# Refining a nanobody against a DUF4440 protein

The surface this nanobody covers combines a helix, several strands and the loops around them, with aromatic and aliphatic side chains lying among polar and acidic ones. It belongs to a DUF4440 domain-containing protein from Bacillaceae.

Target sequence: MRLIEEILKEYYQSWNDGFKTKDDSKIRSFMSSSFTGYWAFSDIEKPEVYDYHYDIINVLNQYDGNTIKEFNVISKIERKEGKNFLIIGTETSKITGAIHSAKCMYVWRLENDKWKLVREYIEMEN

Starting nanobody: EVQLVESGGGLVKPGGSLRLSCAASGFTFSSYPMAWFRQAPGKEREFVSAIAPTGRPYYADSVKGRFTISRDNAKNSLYLQMNSLRAEDTAVYYCAASLGLFGLRISESLFRYWGQGTLVTVSS

Folding the sequences together gives this model.
């Protein structure tokens, strides 16, 4: 069983590689078929909701290959005897030389011996 | 303070052209997707066009081939060239900015900052 920290690092690398290759296949390999995502900022009335079928290639095509995302864990809560993690952290993104940050909550769980991202909530801080 | 200020609206005959501009300030313009939305009297606001930080454009089906979106990151400006205008293009046009690490879906909820709008009237 691989450490969740290694999986998080690989997940973010898959996004950073995706901004260069415009290929979403590695990113999707981390996602549960039950994935649900939420995107927001603090004063939004309704967060945007999306699922596994979200058009990740279209996201990748909006940003150039110098785009970089990084993630710093604030809190990690182990559940279900180590088969599930609730993770809170800060995502920083460098886009055209400018730094942006968001607070994120992730749910990762073990599905058929592979770690899968099941839920995300992303709230922009800027 | 983020500000988006539209200009260039006016009265034009069917088949005519207008160019809308949006001046942006208070944020790193080049990092964000930008869009035009419009609202006709008595109707819901609808998507017109968007442009990614890379300059990749997106268009609603109703305007493809007639409208061209562009941006000038050095001038913090967004543009909409509207050609072959029709009566159904009459609306208030809004400039909008996404906070956009995630601006893929052309949903009003992804656009945090909005201008006050500029009126375009297409009438004979």
């Amino acid at each position: 069983m691989r450490l969740i920290e290694e999986i998080l690092k690989e997940y973010y690398q898959s996004w950073n590689d995706g901004f260069k290759t415009k290929d979403d296949s590695k990113i999707r390999s981390f996602m549960s078929s039950s994935f649900t995502g939420y995107w927001a900022f603090s004063d939004i009335e309704k967060p945007e909701v999306y699922d596994y079928h979200y058009d990740i290639i279209n996201v990748l095509n909006q940003y150039d290959g110098n785009t970089i995302k990084e993630f710093n864990v604030i809190s990690k809560i182990e559940r279900k005897e180590g088969k599930n993690f609730l993770i809170i952290g800060t995502e920083t993104s460098k886009i055209t030389g400018a730094i942006h940050s968001a607070k994120c909550m992730y749910v990762w769980r073990l599905e058929n011996d592979k770690w899968k991202l099941v839920r995300e909530y992303i709230e922009m801080e800027n | 303070e983020v500000q988006l200020v539209e200009s260039g609206g006016g009265l034009v005959k069917p088949g005519g052209s207008l160019r809308l501009s949006c001046a942006a300030s208070g944020f790193t313009f080049s990092s964000y997707p930008m869009a035009w939305f419009r609202q006709a009297p008595g109707k819901e606001r609808e998507f017109v066009s968007a442009i990614a930080p890379t300059g990749r454009p997106y268009y609603a089906d109703s305007v493809k081939g007639r409208f061209t979106i562009s941006r000038d990151n050095a001038k913090n400006s967004l543009y909409l060239q509207m050609n072959s205008l029709r009566a159904e293009d009459t609306a208030v046009y809004y400039c909008a900015a996404s906070l956009g690490l995630f601006g893929l879906r052309i949903s009003e909820s992804l656009f945090r900052y909005w201008g006050q709008g500029t009126l375009v009237t297409v009438s004979s």

Numbering runs sequentially along each chain, with no antibody scheme. All structures and effects on binding here are computational predictions, not measurements.

At the start, the binder's CDR1 lies against target I95, T96, A98 and H100, and CDR2 follows the target helix around N58, N61 and Q62. CDR3 covers target W39 and F41 and the acidic D43 and E48. Each round changes the template, meaning the best design so far, and is judged against it.

## 1. Position 107

The first change is S to T at position 107 in CDR3, where serine hydrogen-bonds to target E48. Against the target, the variant is predicted to perform better than the starting design, and it becomes the template.

Threonine keeps that bond. Elsewhere, binder L101 gains contact with target Q62, while CDR1 loses some hydrogen bonds. The added methyl group may steady the loop, but the contacts offer no clear explanation.

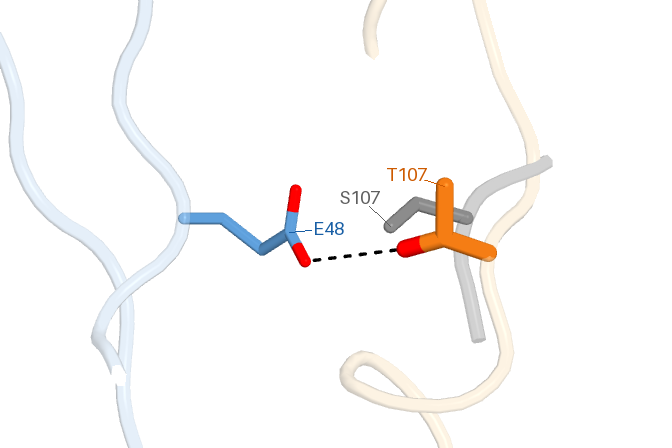
S to T at position 107 beside target E48, with the old side chain gray, the new one orange and the target blue. These views use one predicted model apiece and draw its polar contacts as dashes; a bond that most other predictions lack is treated as absent in the text.

## 2. Positions 109 and 111

This round pairs S to G at position 109 with F to M at position 111, both in CDR3. The serine hydrogen-bonds to target E48, and the phenylalanine only grazes target F41. The pair is expected to leave the binder holding the target far less tightly, so the template stays.

Glycine loses the bond, methionine remains marginal, and binder L99 comes off target W39. A more flexible backbone or the loss of a supporting ring could unsettle CDR3, but the two effects cannot be separated.

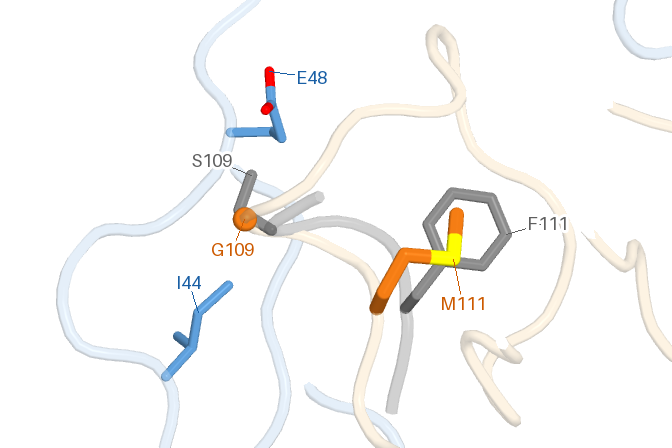
S to G at position 109 and F to M at position 111, with target I44 and E48.

## 3. Positions 56 and 110

R to K at position 56 in CDR2 comes with L to D at position 110 in CDR3. The arginine rests against target N61, and the leucine against target W39 and E48. The variant's predicted binding falls far short of the template's, and neither change is kept.

The complex cannot be modelled reliably, so the new contacts are unknown. An aspartate beside acidic E48 is a plausible liability, though this round does not isolate it.

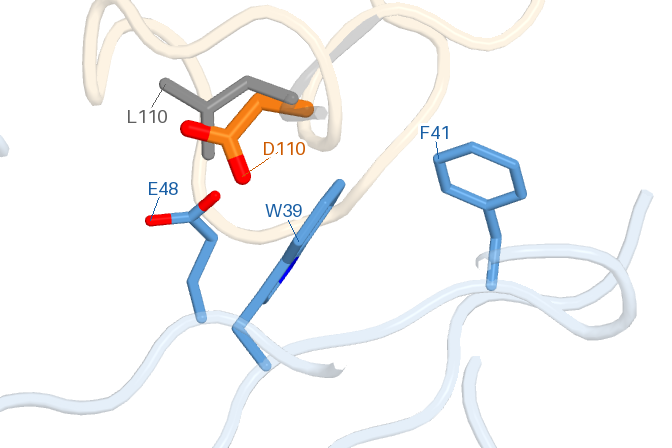
L to D at position 110, with the variant laid onto the earlier pose near target W39, F41 and E48.

## 4. Position 110

Next is L to Q at position 110, replacing the leucine that touches target W39 and E48. The variant is computed to perform far worse than the template and is dropped.

Glutamine still meets E48 but loses W39, as does binder L99. A polar amide is probably a poor substitute for a hydrocarbon against the tryptophan ring.

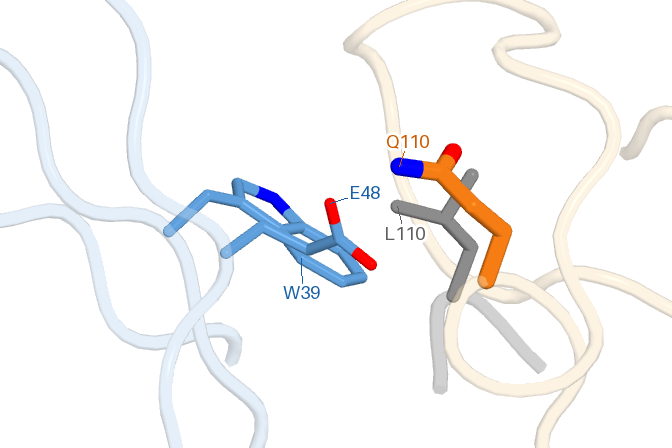
L to Q at position 110, with target W39 and E48.

## 5. Position 28

In CDR1, the change is T to P at position 28, where threonine lies against target A98. By prediction, it leaves the binder gripping the target more tightly, and P28 joins T107 in the template.

Proline keeps the A98 contact, and binder T54 gains a hydrogen bond to the backbone of target Q62. Proline restricts its own backbone, which may hold CDR1 in a suitable shape.

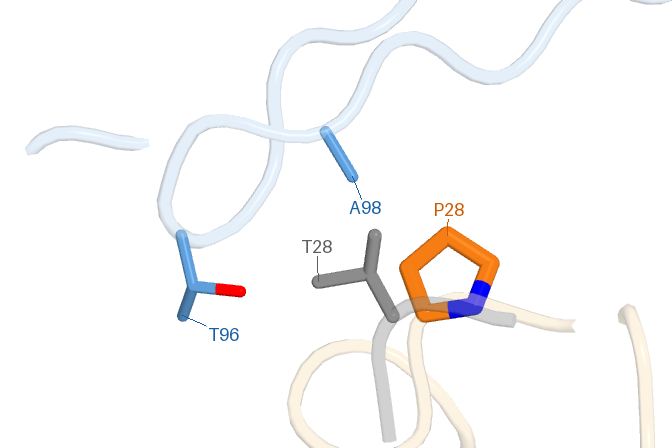
T to P at position 28, with target T96 and A98.

## 6. Position 110

L to Q at position 110 returns on the updated template, whose leucine still contacts target W39 and E48. The variant's modelled binding underperforms the template by a wide margin, so leucine stays.

Again glutamine retains only E48, and binder T54 loses its newly gained bond. The same result in a second background supports the idea that W39 needs a nonpolar partner here.

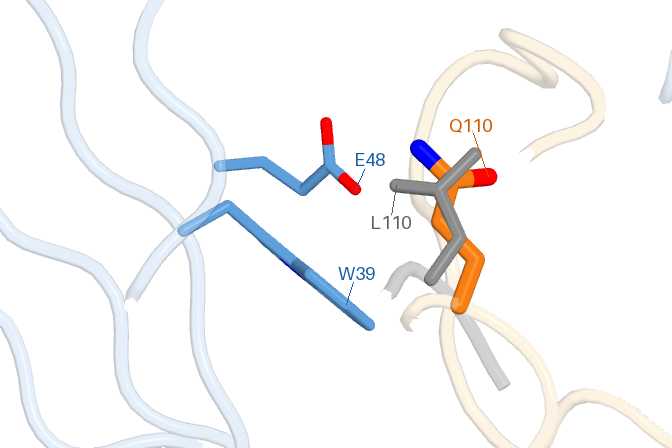
L to Q at position 110, beside target W39 and E48.

## 7. Position 101

This round makes L to F at position 101 in CDR3, where the template's leucine touches target V59. The variant is predicted to perform on par with the template, which is retained.

The ring only brushes target V59, Q62 and Y63. The site seems to tolerate a larger hydrophobic group without rewarding it.

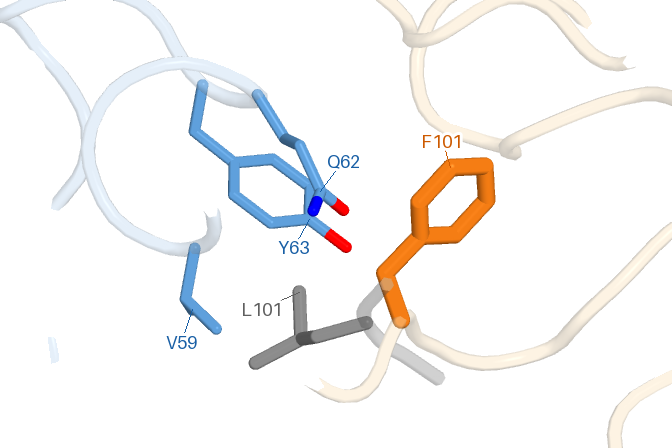
L to F at position 101, with target V59, Q62 and Y63.

## 8. Positions 102 and 111

F to K at position 102 accompanies F to V at position 111. In the template's CDR3, F102 leans on target Q62 and hydrogen-bonds through its backbone to target N58, while F111 skims target F41. Together the changes are expected to loosen binding greatly, and both are discarded.

Lysine points instead toward target W39 and I122 and forms a salt bridge with target E120. Valine hardly reaches F41. Leaving the helix may cost more than the salt bridge returns, although valine could share the blame.

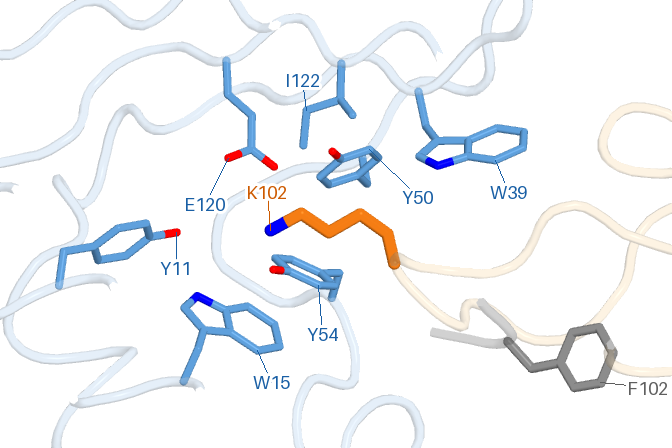
F to K at position 102, with the old binder laid onto the new pose among target residues including W39, E120 and I122.

## 9. Positions 103 and 104

Here CDR3 receives G to R at position 103 and L to Q at position 104. The glycine makes only glancing contact with target D55, N58 and V59, and the leucine rests on target Y50 and Y54. The variant's predicted binding outperforms the template, and both changes are carried forward.

Arginine extends along target W39, E48, Y50, Y54 and V59 and forms a salt bridge with E48. Glutamine keeps the tyrosine contacts, and both new residues make backbone hydrogen bonds to E48, while binder S109 loses its bond there. Arginine plausibly suits an aromatic patch bordered by an acid, but the gain belongs to the pair.

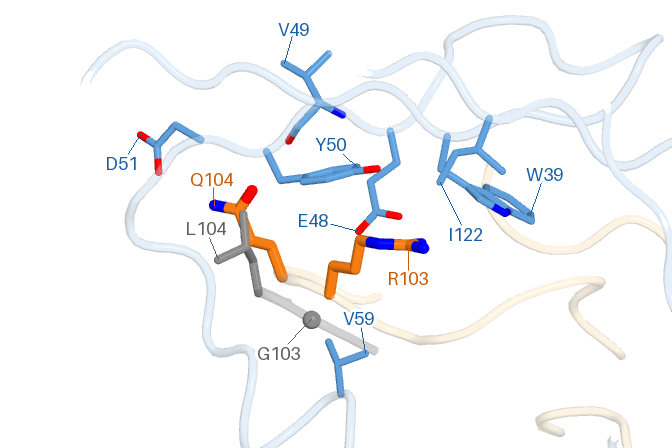
G to R at position 103 and L to Q at position 104, with target residues including W39, E48, Y50 and V59.

## 10. Position 103

R to I at position 103 replaces the arginine that spans the aromatic patch and pairs with target E48. The variant is computed to perform worse than the template, so arginine remains.

Isoleucine still touches target W39, Y50 and Y54 but loses E48 and V59. This suggests that arginine's reach and charge add something beyond hydrophobic contact.

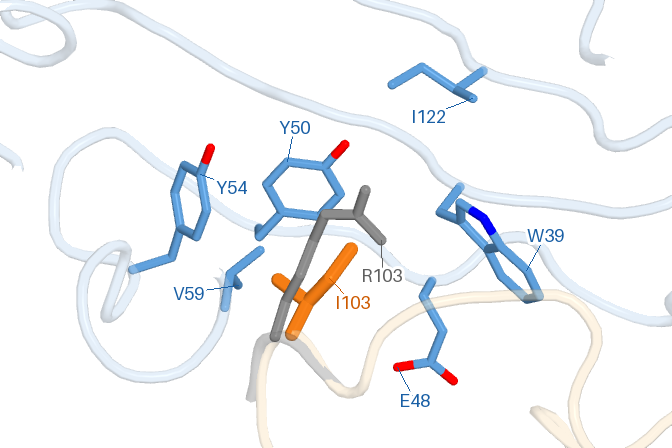
R to I at position 103, with target residues including W39, E48, Y50 and Y54.

## 11. Position 100

The change is G to K at position 100, a CDR3 glycine that scarcely contacts target W39 and Y63. In the prediction, it leaves the binder attached far less tightly, and it is not kept.

Lysine settles against W39, while binder L99 loses that contact and binder R103 loses its salt bridge to target E48. A long, charged side chain here probably displaces useful neighbours.

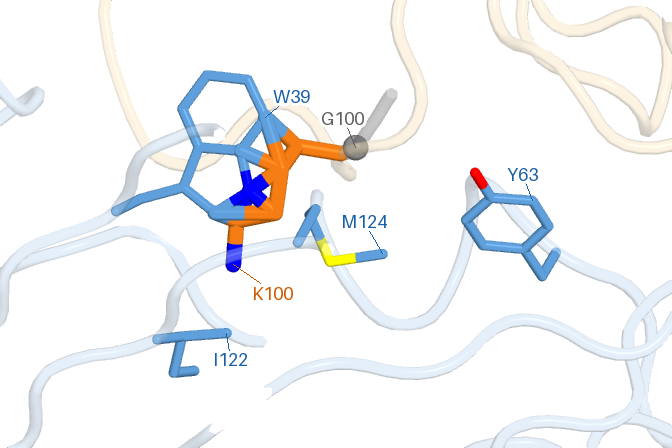
G to K at position 100, with target W39, Y63, I122 and M124.

## 12. Position 56

In CDR2, R to Y at position 56 replaces an arginine that now hydrogen-bonds to target N58 and lies against target N61. The variant's computed binding trails the template's, so arginine stays.

Tyrosine preserves the N61 contact but not the hydrogen bond. Its rigid ring may be unable to place a donor where the flexible arginine can.

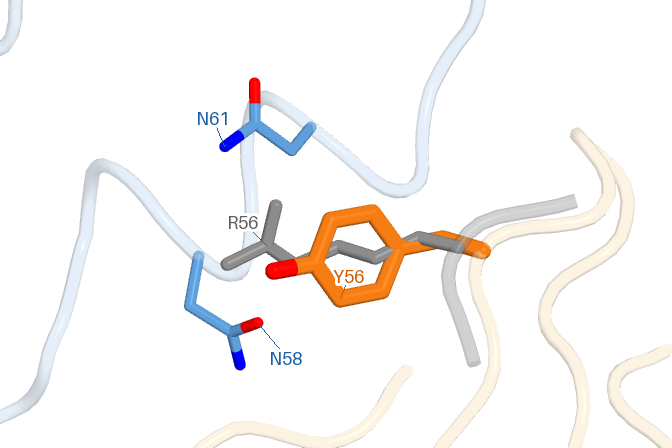
R to Y at position 56, with target N58 and N61.

## 13. Positions 101 and 103

This round combines L to W at position 101 with R to W at position 103. The leucine contacts target V59, Q62 and Y63, and the arginine engages the aromatic patch and target E48. Against the target, the variant is predicted to perform worse than the template and is set aside.

Binder W101 reaches target W15 but leaves Q62. Binder W103 covers the aromatic residues and E48 but cannot form a salt bridge. The missing charge is a likely cause, consistent with round 10, though W101 may contribute.

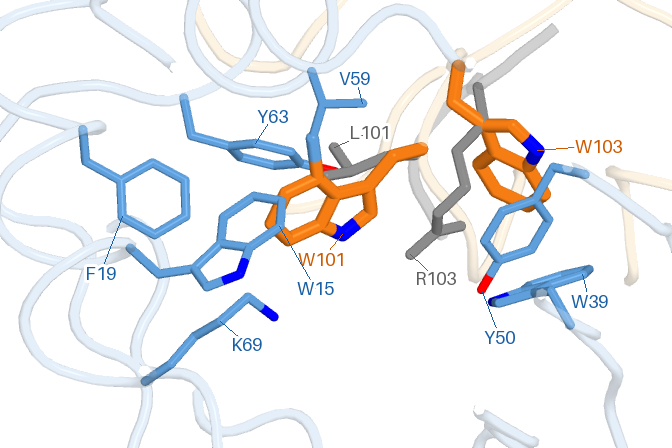
L to W at position 101 and R to W at position 103, with target residues including W15, W39, Y50, V59 and Y63.

## 14. Position 102

F to K at position 102 now comes alone. The phenylalanine rests on target Q62, and its backbone hydrogen-bonds to target N58 and Q62. The change is expected to leave binding much weaker, so the template holds.

Lysine trades these contacts for target W39, and binder R56 and Y58 also lose hydrogen bonds to the helix. The change is thus harmful without the valine of round 8, probably because F102 helps seat both CDR2 and CDR3 on the helix.

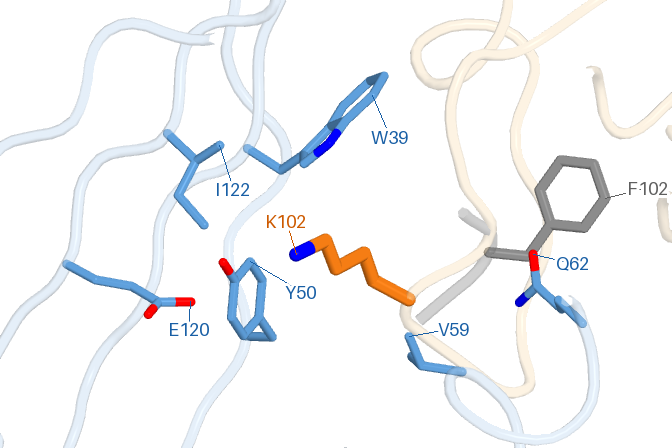
F to K at position 102, with target residues including W39, Q62 and E120.

## 15. Position 109

Next is S to T at position 109, where serine now only brushes target F41, I44 and K46. The variant's modelled binding surpasses the template's, and T109 is adopted.

Threonine is similarly peripheral. Binder Q104 gains a hydrogen bond to the backbone of target V49 and leaves target Y50, and both it and binder R103 lose their backbone bonds to target E48. The loop may settle differently, but these contacts do not explain the gain.

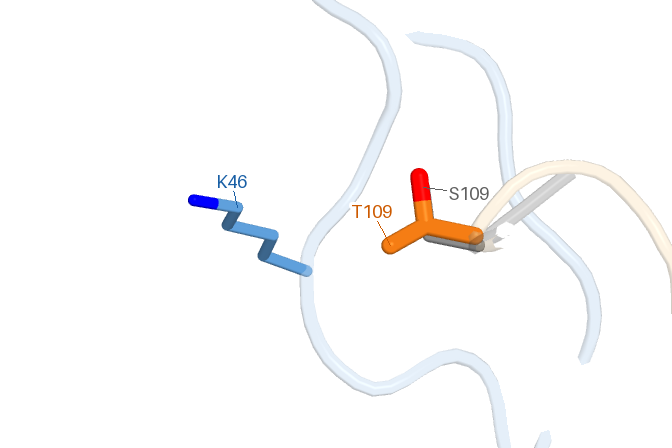
S to T at position 109, with target K46.

## 16. Position 110

L to D at position 110 comes alone this time, replacing the leucine against target W39 and E48. The variant is predicted to perform far worse than the template and is rejected.

Aspartate loses W39 and puts a negative charge near E48, while binder R103 loses its salt bridge there. Repulsion probably plays a part, although neutral glutamine's results suggest that losing the nonpolar contact is costly enough.

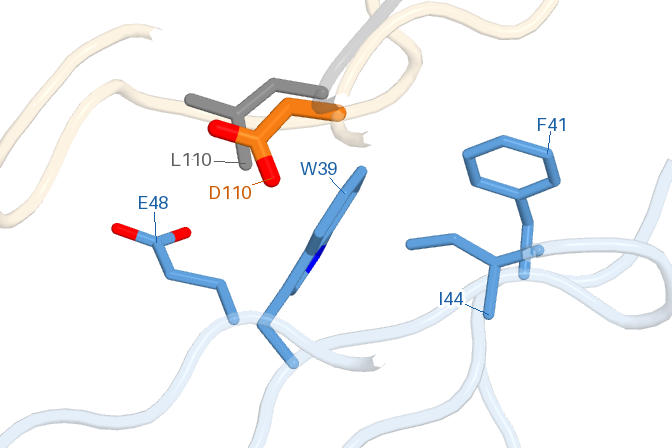
L to D at position 110, with target W39, F41, I44 and E48.

## The resulting design

The best design comes from round 15. It carries T to P at position 28, G to R at 103, L to Q at 104, and S to T at both 107 and 109. Its predicted binding is far better than the starting nanobody's, and its interface is modelled with confidence.

Final sequence: EVQLVESGGGLVKPGGSLRLSCAASGFPFSSYPMAWFRQAPGKEREFVSAIAPTGRPYYADSVKGRFTISRDNAKNSLYLQMNSLRAEDTAVYYCAASLGLFRQRITETLFRYWGQGTLVTVSS

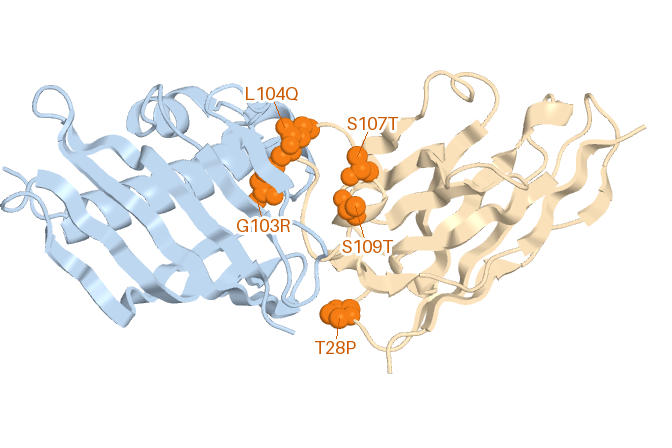
The whole final complex, with the target pale blue, the binder pale orange and the side chains that differ from the start as orange spheres.

## What this target wants

Around target W39 and E48, the predictions favor nonpolar contact together with a well-placed positive charge: leucine at binder position 110 and arginine at 103, the latter adopted alongside glutamine at 104. On the helix bearing target N58 and Q62, they favor phenylalanine at binder position 102 and a hydrogen-bonding arginine at 56. Position 101 accepts leucine or phenylalanine. Proline at 28 and threonine at 107 and 109 are also preferred, perhaps for their effect on loop shape.

The predictions argue against polar or acidic residues at 110, lysine in place of G100 or F102, tyrosine at 56, and a hydrophobic substitute for R103. New contacts appear worthwhile only if the binder keeps its hold on both the helix and the W39 and E48 patch.